The target is the lysozyme inhibitor LprI N-terminal domain-containing protein from Rahnella: MKTFTAILSLALLTGTVHAEVCTQNEATAADLAIDNLSTWKAIYDNYTAYKQCDDGSIAEGNSEAIARMFADKWKETGKLQSLIDRDPTFEEYVLRHIDSTLDTDDLTQIAKLSSHSCPTRNKPFCSKLFAAVQAVEKQD

The starting binder is a nanobody (VHH): QLQLVESGGGLVQAGGSMRLSCAASGSVSTPGSGWHRQAPGKQRELVAAIFVKLIAYDDSVKGRFTISRDNTKNTVYLQMNSLKVEDTAVYYCARYVPSDNVEYYWGQGTQVTVSS

In silico complex, binder last:
């Protein structure tokens, strides 16, 4: 007689997972924004606006900005942790920017800081950061 | 389990040289090693670290101390030259293991005393 079908809203999945496309205007803006990435808040706002553009020279600029924060402004890592606590996907974004495009001196400083100068509340992140540097090193 | 044994410490006159050794026993390979020291009344501080191929020194020992590794003996060395009285401390070797937190495996320490 009456059959109630619980239709879950899965019908809106069209069979492809669509990432946001980086438009030419967004790529131009993302490239220009790199020069202003001097705080963790600025890096986070850039990530929310332009993560779909994080490729090629833009990705290299993001990696340099992230390395500058760790190597030169390590005291600010507590602010990074607060952003990660609110948005855990930001952690993976930050960690993937520890890569082979970085200067050896910066990688050395990041390994030293993450292993020996890590604040107690940041220790889980520091362990992942340390592991990211070692993964770059193992790329012979 | 990883066990660390330091050797090579003792008494030396200022300007002298000494080599510390840290042999690891056990089946676990560790990607990072270091030497730390603790002077009386002070906190333990990093002296030198060697990772896969990156090497870091404390500024106070650059040019005087050299960290090295022999992977066939699972042993890390600290060559200390031009020793100063302020180098007097207990020296601890460490191995660094990535996990949910960076884990430190420590030796028992070896005393280095530099007399003037």
């Amino acid at each position: 007689m009456k059959t109630f079908t619980a239709i879950l809203s899965l019908a809106l999945l069209t069979g492809t997972v669509h990432a946001e496309v980086c438009t030419q205007n967004e790529a131009t803006a993302a490239d220009l924004a790199i020069d202003n990435l001097s705080t963790w808040k600025a890096i986070y706002d850039n990530y929310t606006a332009y993560k779909q553009c994080d490729d090629g020279s833009i990705a290299e600029g993001n990696s340099e900005a992230i390395a500058r924060m760790f190597a030169d402004k390590w005291k600010e890592t507590g602010k990074l942790q607060s952003l990660i606590d609110r948005d855990p996907t930001f952690e993976e974004y930050v960690l993937r920017h520890i890569d082979s495009t970085l200067d050896t001196d910066d990688l050395t400083q990041i390994a030293k800081l993450s292993s020996h100068s890590c604040p107690t509340r940041n220790k889980p992140f520091c362990s992942k950061l340390f592991a990211a540097v070692q993964a770059v090193e193992k790329q012979d | 389990q990883l066990q660390l044994v330091e050797s090579g410490g003792g008494l030396v006159q200022a300007g002298g040289s000494m080599r510390l050794s840290c042999a690891a026993s056990g089946s676990v390979s560790t990607p990072g090693s270091g030497w730390h020291r603790q002077a009386p009344g002070k906190q333990r501080e990093l002296v030198a670290a060697i990772f896969v191929k990156l090497i870091a020194y404390d500024d106070s020992v650059k040019g005087r101390f050299t960290i090295s590794r022999d992977n066939t003996k699972n042993t890390v060395y600290l060559q200390m030259n031009s020793l100063k009285v302020e180098d007097t401390a207990v020296y601890y070797c460490a191995r660094y293991v990535p996990s949910d937190n960076v884990e430190y495996y420590w030796g028992q320490g070896t005393q280095v005393t530099v007399s003037s």

The site is a mostly helical surface near the target's C-terminus. From the binder's CDR2, F51 rests on target A111 and F130, L54 lies against L107, T108 and E137, and the backbone of V52, K53 and L54 hydrogen-bonds to E137. The binder's CDR3 covers target S115, H116, S127 and F130, while framework L46 meets target K112 and H116.

Numbering is sequential along each chain, not by an antibody scheme. All structures and binding changes here come from computational prediction, with nothing measured at the bench.

What happens with G32→Q in the binder's CDR1? The glycine has no side chain and only grazes target Q134.

Result: The variant ranks better than the start and becomes the running best. Q32 lies against target F130, while binder F51 gains contact with target K112 and H116, and binder V52 with target Q134. Glutamine probably fills space that glycine leaves empty.

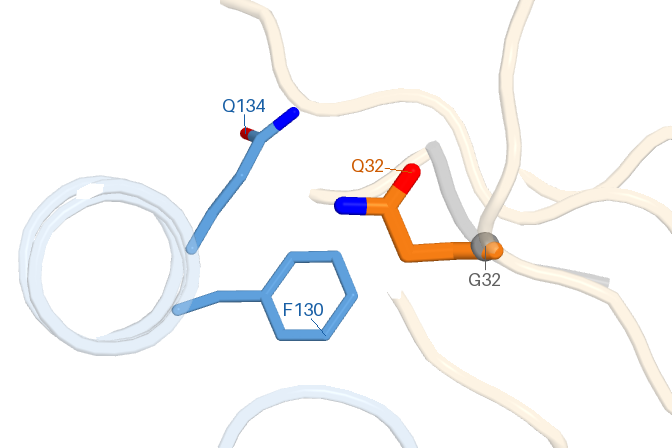
G32→Q beside target F130 and Q134, with the old side chain in gray, the new one in orange and target residues in blue. Throughout, dashed lines are the polar contacts of just the one model drawn; the discussion ignores those that don't recur across predictions.

With Q32 in place, how does V52→L fare? This CDR2 valine touches target Q134, E137 and K138, and its backbone hydrogen-bonds to E137.

Result: Predicted affinity decreases, so valine stays. Leucine reaches the same residues but loses the hydrogen bond, and some CDR3 contacts go too. The compact valine, branched at its beta carbon, may hold the backbone in a better position against E137.

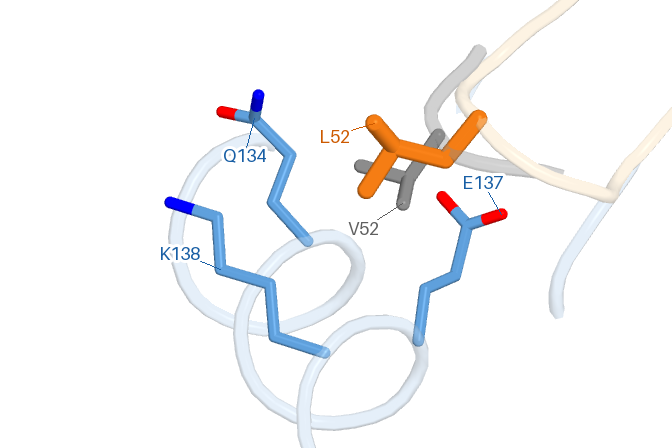
V52→L with target Q134, E137 and K138.

What about Y96→T in CDR3? The tyrosine sits against target H116 and F130 and forms a hydrogen bond with H116.

Result: This substitution is predicted to weaken binding and is set aside. T96 makes no lasting contact with the target, and binder P98, S99 and N101 lose contacts as well. Threonine seems too short to reach F130 and support the surrounding loop.

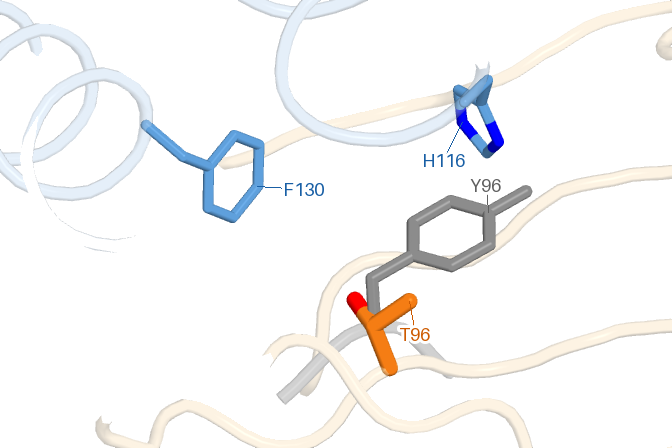
Y96→T with target H116 and F130.

And if the same tyrosine on target H116 and F130 gives way to a long, positively charged side chain, Y96→R?

Result: It ranks worse, and the running best is unchanged. R96 touches F130 but not H116. Binder D100 and Y104 gain hydrogen bonds to the target, yet binder P98 and V102 come off F130. A charge may be a poor neighbour for the nonpolar groups gathered around that ring.

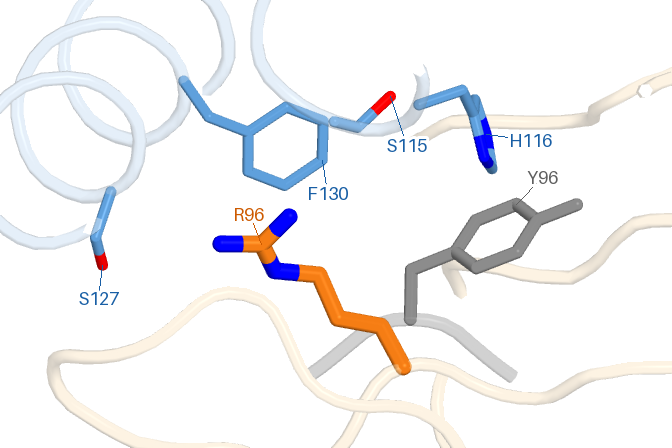
Y96→R among target S115, H116, S127 and F130.

What does Y96→L do, putting a plain hydrocarbon where tyrosine meets target H116 and F130?

Result: The two rank about the same, and tyrosine is retained. L96 keeps the F130 contact without bonding to H116, while backbone hydrogen bonding to target S127 shifts from binder S99 to D100 and V102. This suggests that nonpolar contact with F130 matters more here than the bond to H116.

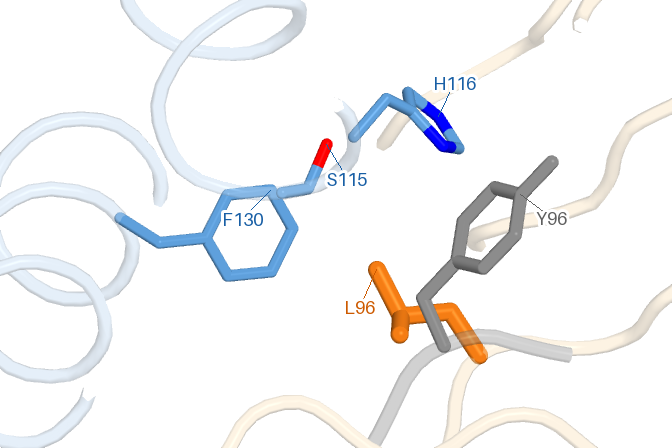
Y96→L with target S115, H116 and F130.

Further along CDR3, binder V102 touches target S115, S127 and F130. What follows from V102→I?

Result: The design is predicted to bind better, and I102 joins Q32 in the running best. Isoleucine touches the same target residues, so the contacts alone do not explain the gain. Its extra carbon may fill the space more snugly while preserving valine's beta branch.

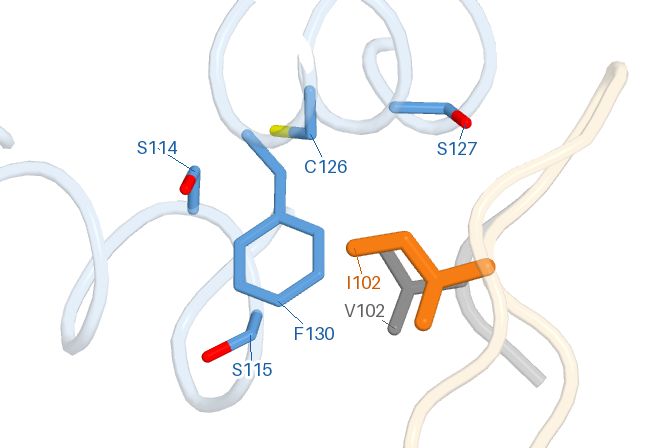
V102→I among target S114, S115, C126, S127 and F130.

In CDR2, binder L54 lies on target L107, T108 and E137, with a backbone hydrogen bond to E137. How does L54→N compare?

Result: It ranks far worse, and leucine stays. The prediction no longer places the binder reliably, so no new contacts can be described. Asparagine is close to leucine in size but polar, and probably cannot replace its hydrophobic contact with L107 and T108.

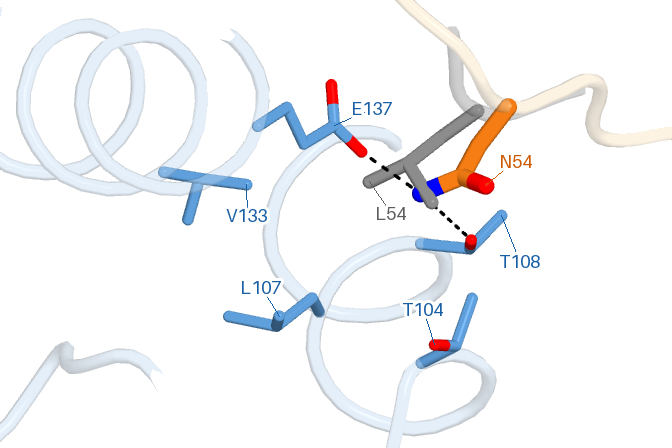
L54→N with target T104, L107, T108, V133 and E137.

What happens when I102→H places an imidazole ring where the binder's isoleucine meets target S115, S127 and F130?

Result: Predicted affinity decreases sharply, and the substitution is dropped. The modelled complex is too uncertain to read contacts from. A flat, polar ring is plausibly a poor match for a space that accommodates valine and isoleucine.

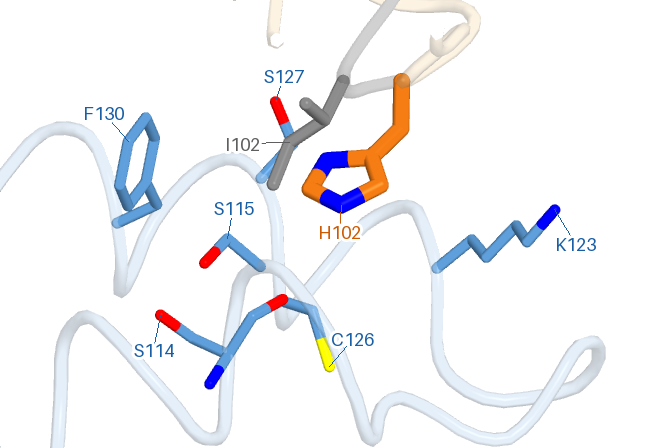
I102→H among target S114, S115, K123, C126, S127 and F130.

Back at binder Y96, still against target F130 and hydrogen-bonded to H116, what should we expect from Y96→I?

Result: Predicted binding is essentially unchanged, so the running best keeps tyrosine. I96 holds on to F130 and gives up H116. Binder Y104 gains contact with target S115, while binder Q32 leaves target Q134 and binder P98 leaves F130. As with leucine, a sufficiently large hydrophobic side chain appears to be enough.

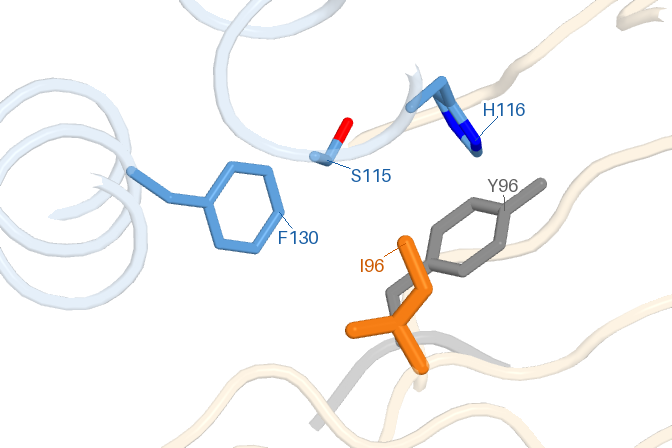
Y96→I with target S115, H116 and F130.

Binder N101, in CDR3, only brushes target K123, P124 and S127. What does N101→L change?

Result: This round is predicted to strengthen binding, and L101 is carried forward with Q32 and I102. Leucine settles against K123 and P124. A proline ring and the carbon stem of a lysine both offer nonpolar surface, which leucine likely covers better than an amide can.

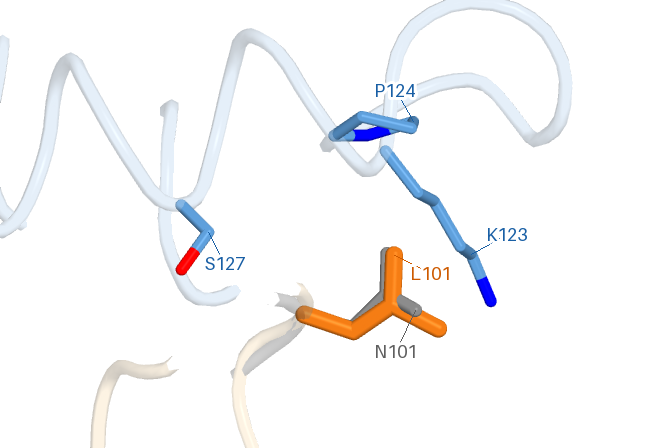
N101→L with target K123, P124 and S127.

Next door, binder I102 rests on target S115, S127 and F130. How does its isomer do, in I102→L?

Result: The variant is predicted to bind far worse, so isoleucine remains. L102 still touches S115 and F130, but meets S127 through a backbone hydrogen bond instead of packing, and binder L54 loses target T108. These shifts hardly account for so large a drop. Since valine and isoleucine both outrank leucine and histidine, a beta-branched shape may be what this spot needs.

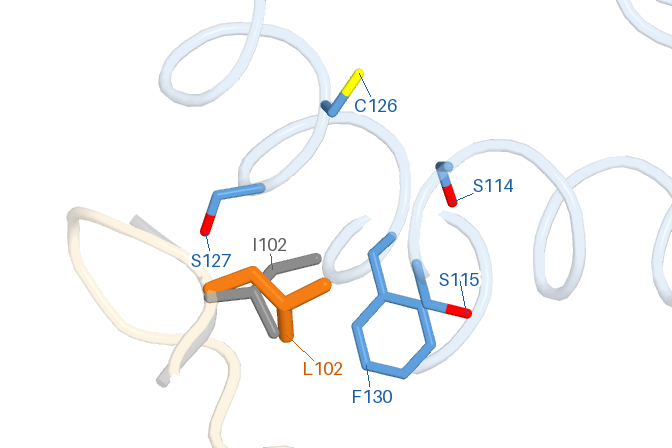
I102→L among target S114, S115, C126, S127 and F130.

In the running best, P98 of CDR3 sits on target F130 and A131. What is the effect of P98→Y?

Result: It ranks far worse, and proline is kept. Y98 touches target S127 and A131 but not F130. Binder Y96 also loses F130, and binder Q32 loses its packing against target Q134. Proline restricts the backbone and may shape this loop, whereas the bulky tyrosine probably displaces its neighbours.

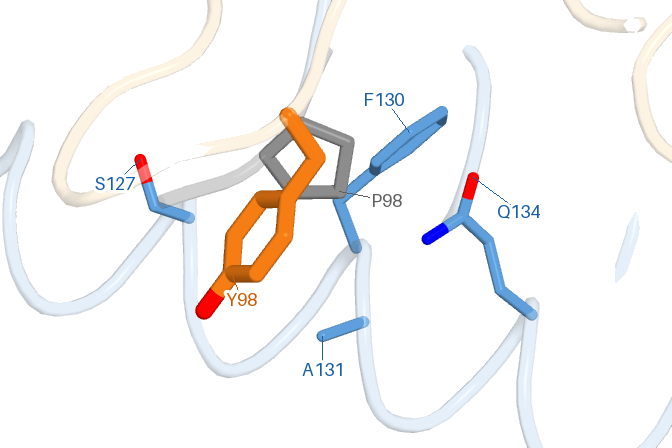
P98→Y with target S127, F130, A131 and Q134.

What about I55→M, at a CDR2 position that makes only glancing contact with target T108?

Result: The ranking hardly moves, and isoleucine stays. Methionine likewise just skims T108, so this side chain probably contributes little to the interface in either form.

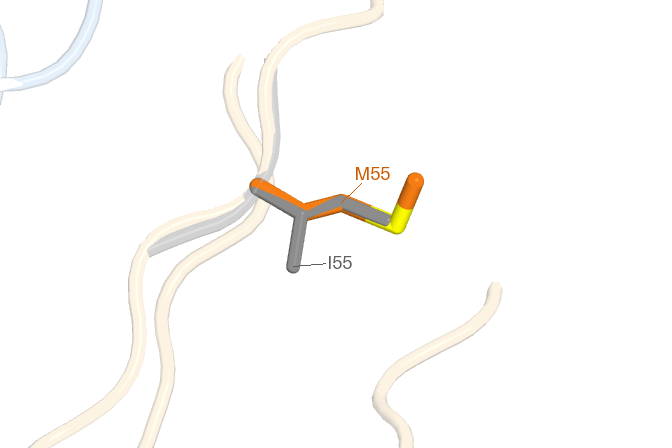
I55→M, with no target residue close enough to be drawn.

Binder Q32 now lies against target F130 and Q134 and hydrogen-bonds to Q134. What comes of Q32→E, which keeps the shape and adds a negative charge?

Result: The substitution is predicted to weaken binding greatly and is not kept. E32 still touches both residues, but the hydrogen bond is gone. Glutamate's side chain cannot donate a hydrogen bond as glutamine's does, and its charge may be costly beside F130, with the acidic target E137 only a helical turn from Q134.

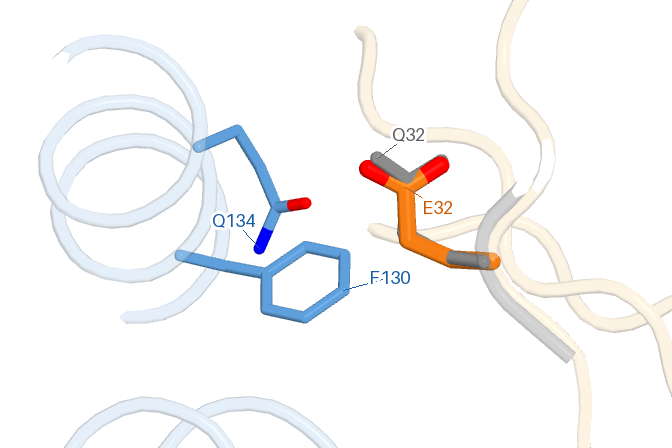
Q32→E with target F130 and Q134.

How does V52→Q fare, given that the binder's valine contacts target Q134, E137 and K138 and bonds to E137 through its backbone?

Result: Glutamine ranks worse, leaving valine in place. Q52 touches the same residues, but neither it nor binder L54 keeps a backbone hydrogen bond to E137. Leucine at position 52 also loses its bond, which supports the idea that longer side chains here disturb the backbone's fit.

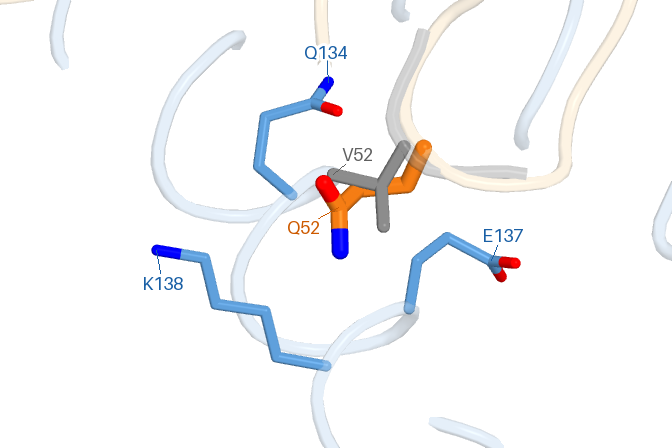
V52→Q with target Q134, E137 and K138.

What if L54→Y brings an aromatic ring to where the binder's leucine covers target L107, T108 and E137?

Result: Predicted affinity decreases steeply, and leucine is retained. No dependable arrangement of the complex emerges, so tyrosine's contacts are unknown. It may simply be too large, and together with the asparagine round this points to a need for both moderate size and nonpolar character.

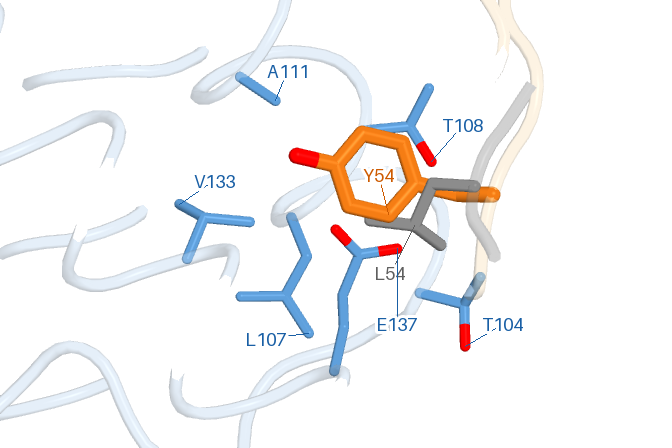
L54→Y laid onto the earlier design's pose, with target T104, L107, T108, A111, V133 and E137.

Binder S99, in CDR3, hydrogen-bonds through its backbone to target S127. What does the extra methyl group of S99→T do?

Result: The design is predicted to bind worse, so serine stays. T99 makes the same hydrogen bond, and the contacts offer no explanation. Possibly a branched side chain suits this stretch of the loop less well.

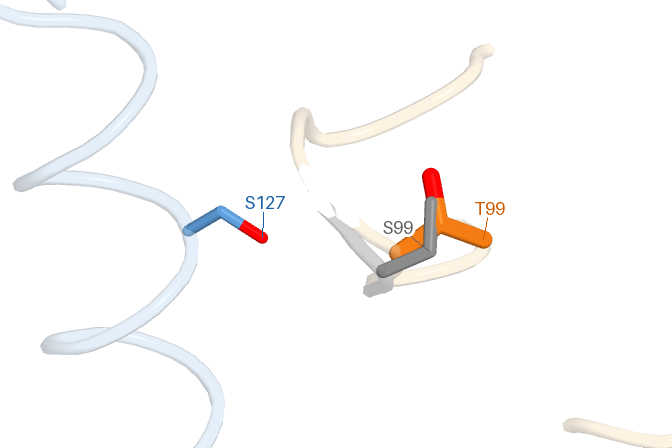
S99→T with target S127.

The best design overall carries G32→Q, N101→L and V102→I, ranks far better than the start, and has a confidently predicted interface: QLQLVESGGGLVQAGGSMRLSCAASGSVSTPQSGWHRQAPGKQRELVAAIFVKLIAYDDSVKGRFTISRDNTKNTVYLQMNSLKVEDTAVYYCARYVPSDLIEYYWGQGTQVTVSS

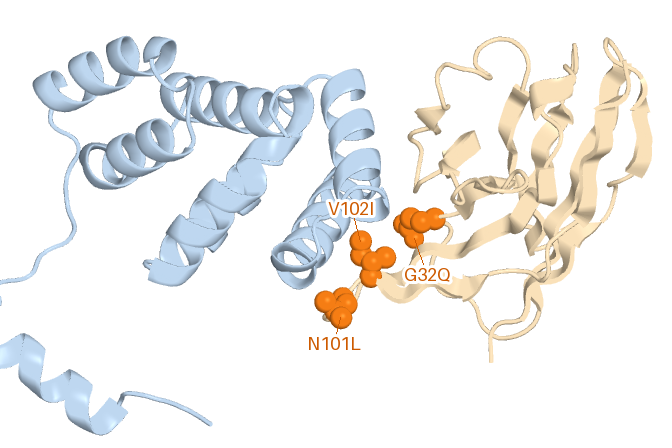
The whole final complex, with the target in pale blue, the binder in pale orange and the side chains that differ from the start as orange spheres.

So what does this target want from a binder? The predictions favor close, uncharged packing around target F130, supplied by binder Q32, F51, Y96, P98 and I102. At binder position 32 they favor glutamine, which also hydrogen-bonds to target Q134. Position 96 accepts a sizeable hydrophobic residue, with tyrosine, leucine and isoleucine about equal. Position 102 is stricter, preferring a beta-branched hydrocarbon, and isoleucine over valine. Nearby, proline is favored at 98, serine at 99, and leucine at 101 to cover target K123 and P124.

At the other end of the site, the predictions favor a CDR2 whose backbone hydrogen-bonds to target E137, with a compact valine at 52 and a leucine at 54 lying on target L107 and T108. Binder position 55 takes isoleucine or methionine alike.

In the binder, they disfavor charge next to target F130 (E32, R96), a short polar residue at 96, longer side chains at 52, a polar or oversized residue at 54, and aromatic rings at 98 or 102. Even conservative substitutions deserve caution here, since leucine at 102 and threonine at 99 both lower predicted affinity.